Researcher: The target is a type II toxin-antitoxin system VapC family toxin from an unclassified Mesorhizobium.

Target sequence: MGHFEISDLVYIVNACVTGRAAGRLVSMARAVEELRVLTGDFISPDEMVANELSAVALERGCSVLFDEQPGADILRAP

Starting minibinder: SSSKEVTVILRVGGRSYTIVVEKEDGKVRVIIYIDDDDPIEIDDPEEVIEELEKIIEEIEPELSEKQRRILRAIIRAVERLVQ

The predicted pose of the binder on its target:
Amino acid sequence: MGHFEISDLVYIVNACVTGRAAGRLVSMARAVEELRVLTGDFISPDEMVANELSAVALERGCSVLFDEQPGADILRAP
Amino acid sequence: SSSKEVTVILRVGGRSYTIVVEKEDGKVRVIIYIDDDDPIEIDDPEEVIEELEKIIEEIEPELSEKQRRILRAIIRAVERLVQ
Repeated sequence: MGHFEISDLVYIVNACVTGRAAGRLVSMARAVEELRVLTGDFISPDEMVANELSAVALERGCSVLFDEQPGADILRAP
Repeated sequence: SSSKEVTVILRVGGRSYTIVVEKEDGKVRVIIYIDDDDPIEIDDPEEVIEELEKIIEEIEPELSEKQRRILRAIIRAVERLVQ
């Protein structure tokens, strides 16, 4: 199935939901960070983490939000 | 009562994409809202996938690597749902 316990995935999906008339909306960027903090896993790739969370969110009837400020490539960051 | 509806909202760089997926008895209907444009209604899974790929190509250049990975994971989940 995946690298995370289903109970942890469900807990994070529910914890990151904002109420809406049409359904439950889960911010994926927030959910990814919260799952890493909950499990202590800062090694698994973001894509894998987001994939497992998105699958659970959609399966459970939650809607998914991706609301990001555009990230610049590394230009000459500090 | 046997239908499923999920919404994916993508907001990047002042653009807003809302993807509504309705699935009933294996039949899929997708409605895509881009900002205030007229909605795009698609009931062919191959067309949905093509449209999602166009959206990705449009917004990915503005995103960081981490943001791209999260976006791709979300879109893959939607593609699995429509197939």

Modeller: All structures and binding outcomes here are computational estimates, and none has been measured.

Researcher: The first mutant is R11→S/A73→E. Binder R11, in the first strand, forms a salt bridge with target D67, while A73, in the second helix, rests against target A50 and N51. What happens?

Modeller: Computed binding goes down. S11 keeps the backbone hydrogen bonds to target F66 and E68 but loses the salt bridge. E73 hydrogen-bonds to N51, yet brings negative charge beside target E47. Either change could be responsible.

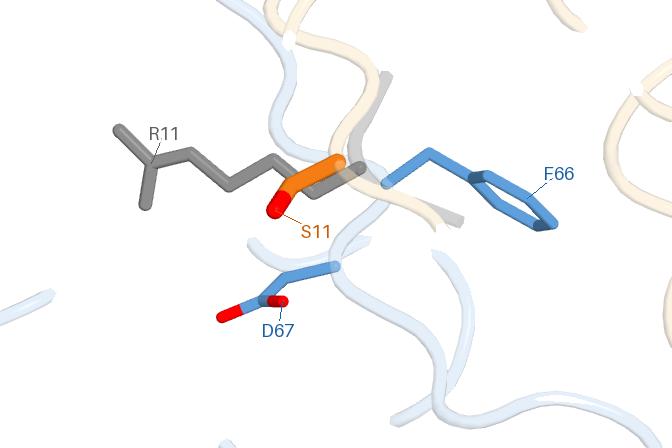
R11→S beside target F66 and D67, with the old side chain gray, the new one orange and target residues blue. Throughout, dashed lines are the polar contacts of just the one model drawn; some don't hold up in repeat predictions, and the text doesn't count them.

Researcher: What about R69→H/L71→Y in the second helix? R69 lies against target D46 and E47, and L71 against F66.

Modeller: This ranks worse, so the starting design remains the parent. H69 only grazes E47, and Y71 has no stable contact. Histidine probably suits the acidic patch less than a long, positive arginine, though losing leucine's packing may also matter.

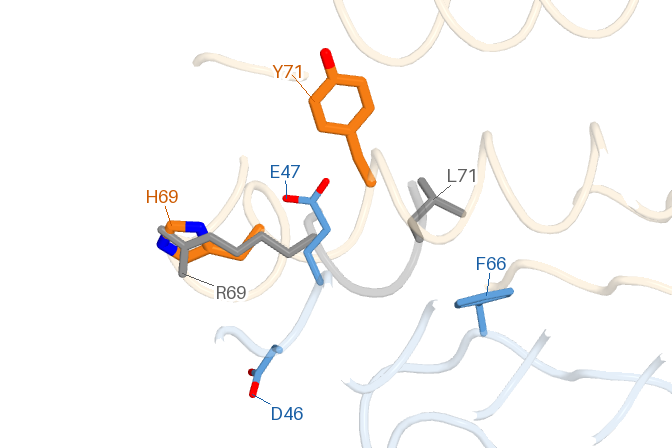
R69→H/L71→Y with target D46, E47 and F66.

Researcher: And S64→Q/I70→W? Loop residue S64 brushes target G71, while helical I70 sits among target M28, A29, A50 and F66.

Modeller: The modelled interface deteriorates. Q64 makes no lasting contact. W70 additionally reaches target V32 and D46, but binder contacts with L25, E33 and G71 disappear. The large ring may nudge the binder out of place.

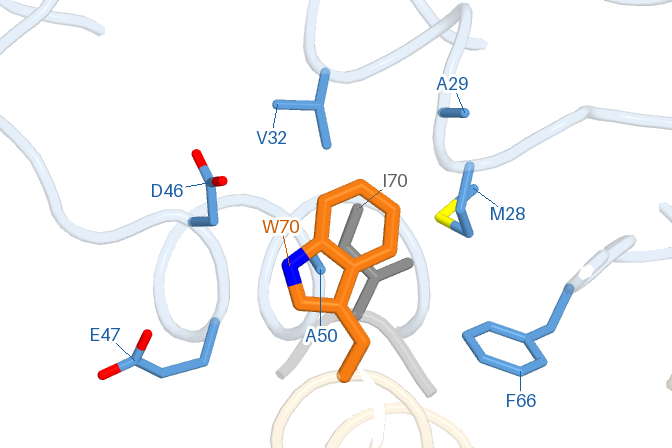
I70→W among target M28, A29, V32, D46, A50 and F66.

Researcher: In K66→L/L71→I, the binder's lysine starts out paired with target E33 and touching D46, and its leucine meets target F66.

Modeller: Predicted binding is weaker. L66 still touches D46 but cannot form a salt bridge. I71 retains F66, while binder L10 and L63 lose it. The missing charge or altered packing around that ring could explain the drop.

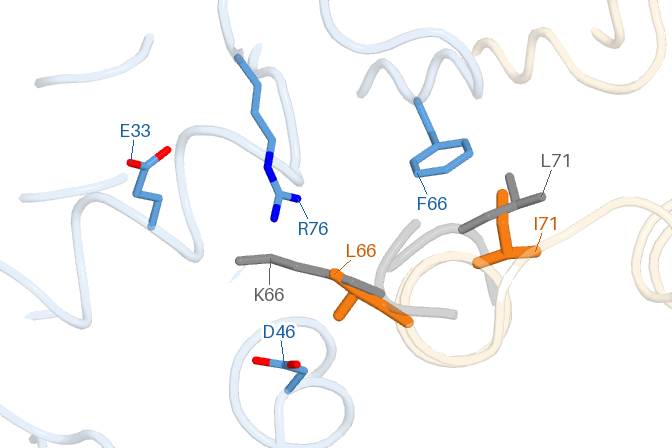
K66→L/L71→I near target E33, D46 and F66.

Researcher: How does R76→Y fare? This arginine in the second helix forms a salt bridge with target E47.

Modeller: It ranks about level, and the parent stays. Y76 merely skims target N51, which suggests the salt bridge contributes little.

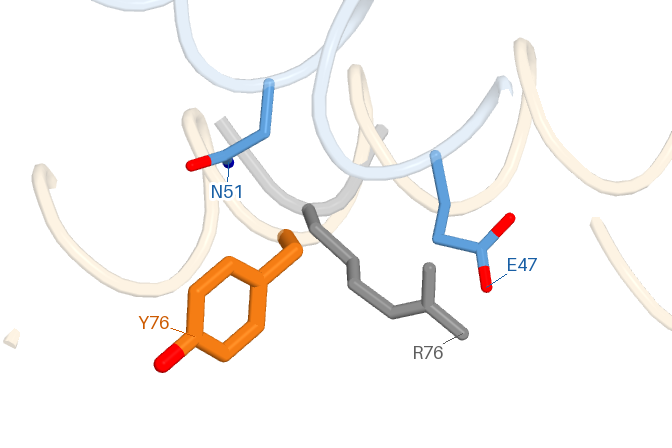
R76→Y beside target E47 and N51.

Researcher: R11→Y/L71→Q replaces the binder's partner for target D67 and a leucine touching F66. What is the result?

Modeller: The pair is predicted to impair binding. No reliable bound arrangement emerges, so new contacts are unknown. Removing a positive charge while making a hydrophobic position polar is a plausible cause.

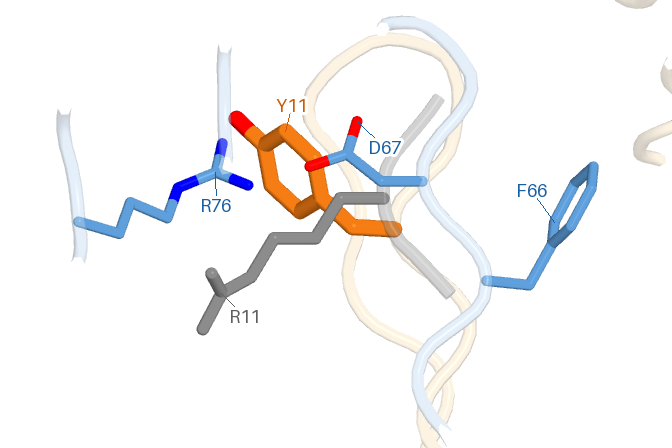
R11→Y near target F66 and D67.

Researcher: What does A73→D do alone, where alanine faces target A50 and N51?

Modeller: Computed binding falls sharply, and the binder cannot be placed with confidence. The helices probably approach too closely here for a larger, charged side chain, especially an acid near target E47.

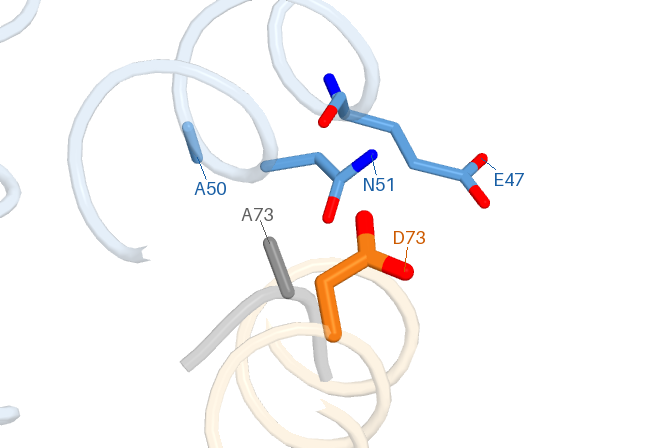
A73→D beside target E47, A50 and N51.

Researcher: Consider T7→A in the first strand. The threonine's backbone hydrogen-bonds to target S63 and V64.

Modeller: Predicted binding is stronger, and this mutant becomes the parent. A7 preserves the backbone bonds, so the threonine side chain seems unnecessary. Elsewhere, binder A73 gains a backbone bond to N51 and K66 loses its pairing with E33. These shifts do not clearly explain the gain.

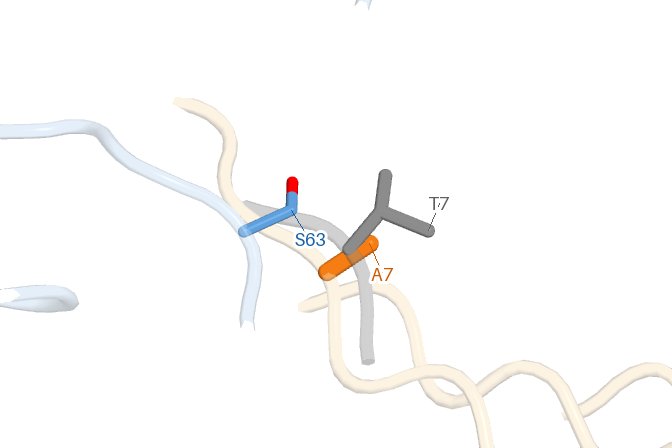
T7→A beside target S63.

Researcher: What of S64→Q/R76→E? The serine skims target G71, and the arginine pairs with E47.

Modeller: Computed binding holds steady, so neither is kept. Q64 has no stable partner, and E76 only brushes target N51. Even charge reversal seems tolerated at 76. Q64 looks harmless here, casting suspicion on tryptophan in the earlier pair.

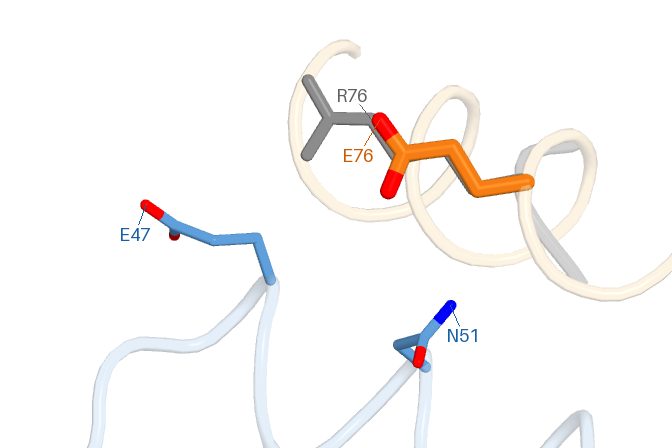
R76→E near target E47 and N51.

Researcher: Take I9→K/A73→R. Binder I9 touches target L65 and makes backbone bonds with V64 and F66. A73 meets E47, A50 and N51.

Modeller: This ranks far worse, with no dependable model of the complex. Arginine may be too bulky at 73 despite complementing E47, but lysine also puts charge into a hydrophobic contact. Their effects cannot be separated.

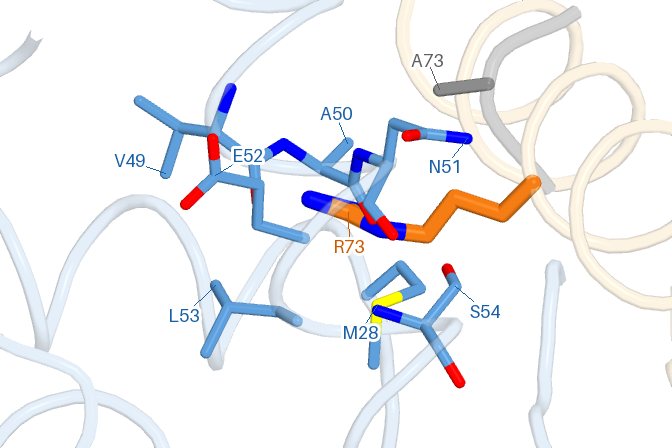
A73→R, laid onto the parent's pose, near target A50, N51 and S54.

Researcher: And A7→V/Q67→R? Binder A7 bonds through its backbone to target S63 and V64. Q67, in the second helix, hydrogen-bonds to E68 and the backbones of Q69 and G71.

Modeller: The modelled interface deteriorates badly. V7 contacts S63 without the hydrogen bond, and R67 gains a salt bridge with E68 but loses the bonds to the target loop. Valine is branched like threonine, so position 7 may prefer less bulk, although arginine could also be responsible.

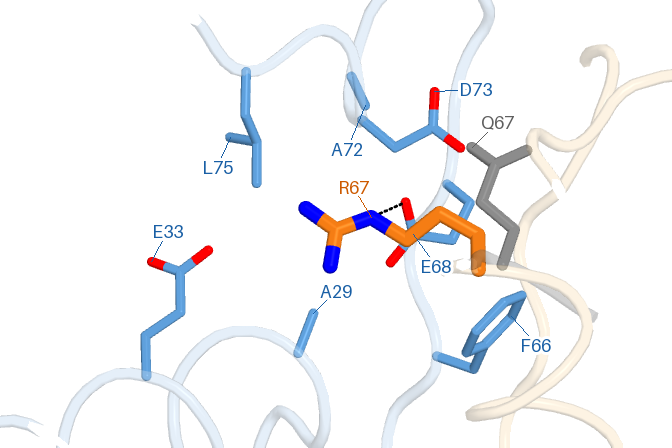
Q67→R with target E33, F66, E68 and their neighbours.

Researcher: Does E46→R matter? This residue in the binder's first helix has no regular target contact.

Modeller: The ranking hardly moves, and the parent stands. R46 makes no steady contact either, so its charge is probably too distant to count.

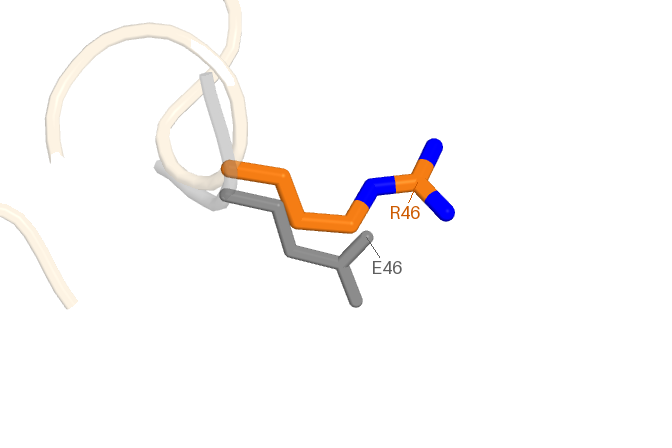
E46→R, with no target residue close enough to draw.

Researcher: What about E62→R at the end of that helix? The glutamate touches target P70, and its backbone bonds to G71.

Modeller: Predicted binding is about the same, so it is not adopted. R62 exchanges those contacts for a salt bridge with target E68, while binder Q67 loses some of its own. Gains and losses may cancel.

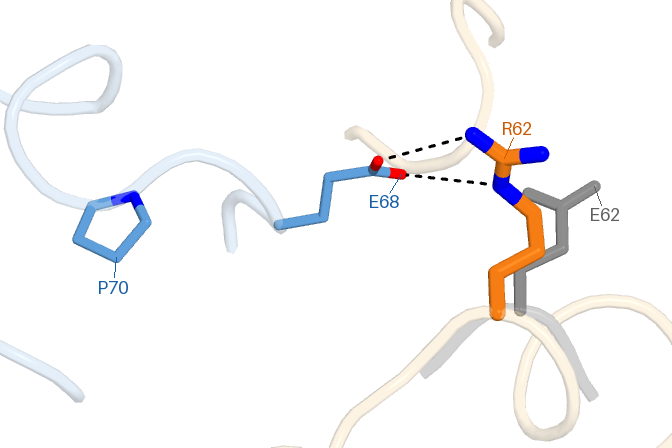
E62→R near target E68 and P70.

Researcher: Now K4→L/I70→L. In the parent, strand residue K4 hydrogen-bonds to target E59's backbone, and I70 contacts A29, A50 and F66.

Modeller: Computed binding goes up, and both replacements carry forward. L4 lightly touches target L58 and G61. L70 nestles against M28, A29 and F66. Leucine may fit this hydrophobic patch better than isoleucine, without tryptophan's bulk, but neither replacement can claim the gain alone.

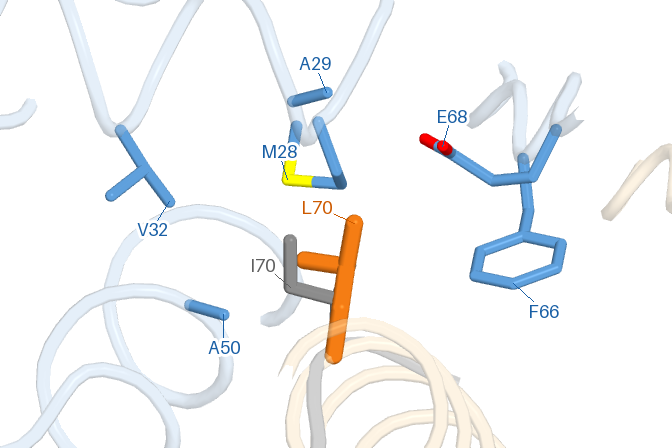
I70→L among target M28, A29, V32, A50 and F66.

Researcher: How about R76→N, where the arginine still pairs with target E47?

Modeller: It ranks alongside the parent, which stays. N76 just grazes target N51. As with tyrosine and glutamate, the salt bridge appears dispensable.

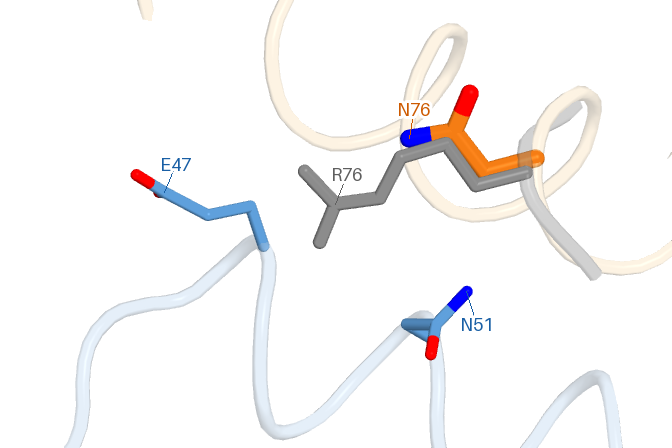
R76→N beside target E47 and N51.

Researcher: And S64→D? That loop serine now lies in faint contact with target D73.

Modeller: Computed binding is essentially unchanged, and serine is retained. D64 finds no steady partner, consistent with a position on the interface's fringe.

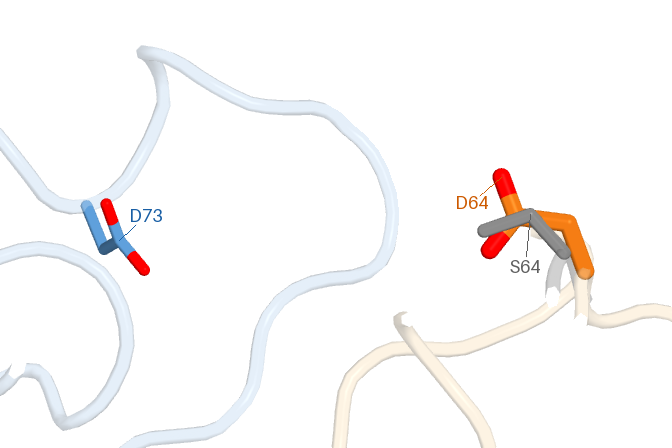
S64→D near target D73.

Researcher: What happens with E62→H/Q67→G? Binder E62 has its backbone bond to target G71, and Q67 hydrogen-bonds to E68 and Q69.

Modeller: The pair ranks much the same and is left behind. H62 has no lasting contact, and G67 scarcely reaches target F66 and E68. The lost bonds seem optional, so their loss alone probably does not explain the A7→V/Q67→R result.

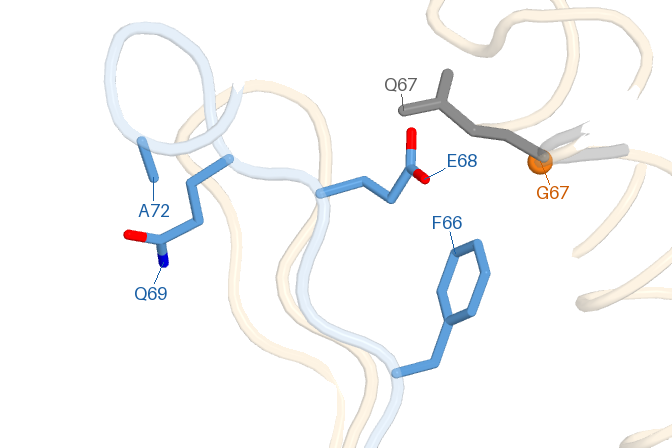
Q67→G near target F66, E68, Q69 and A72.

Researcher: Consider I42→F/A73→G. I42, in the binder's fourth strand, has no stable target contact. A73 touches target E47, A50 and N51, with a backbone bond to N51.

Modeller: The modelled interface improves, and both are kept. F42 still makes no steady contact, while G73 retains the backbone bond. Binder V8 gains target L58, K66 pairs with D46, and R72 reaches E47. Glycine may let the helices settle closer, fitting the poorer results with larger residues here, though F42 could act through the binder's fold.

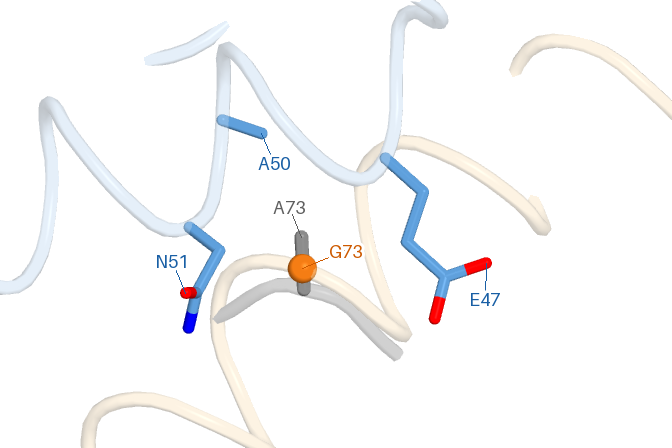
A73→G beside target E47, A50 and N51.

Researcher: Which design is best overall?

Modeller: The one carrying K4→L/T7→A/I42→F/I70→L/A73→G, which ranks far better than the start and has a confidently predicted interface.

Final sequence: SSSLEVAVILRVGGRSYTIVVEKEDGKVRVIIYIDDDDPIEFDDPEEVIEELEKIIEEIEPELSEKQRRLLRGIIRAVERLVQ

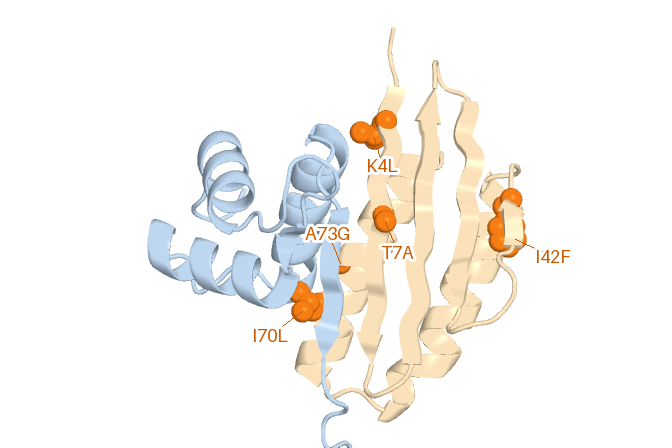
The final complex, with the target pale blue, the binder pale orange and changed side chains as orange spheres.

Researcher: What does this target want from a binder?

Modeller: The predictions favor a strand and a helix working together. Binder positions 7, 9 and 11 pair through their backbones with target V64, F66 and E68. Alanine suits 7, isoleucine at 9 meets L65, and arginine at 11 complements D67.

Hydrophobic binder residues L10, V12, L63, L70, L71 and I74 surround target F66, with L70 and I74 also reaching M28. Binder V6, V8 and L81 cover target L58. Position 73 favors a tiny residue against the target helix, and positive side chains at 66 and 69 match target D46. Binder positions 46, 62, 64 and 76 tolerate the changes tried.

The clearest thing to avoid is aspartate at 73, and probably any large or charged residue there. Paired replacements also argue, less firmly, against tryptophan at 70, lysine at 9, valine at 7 with arginine at 67, and giving up R11 or L71.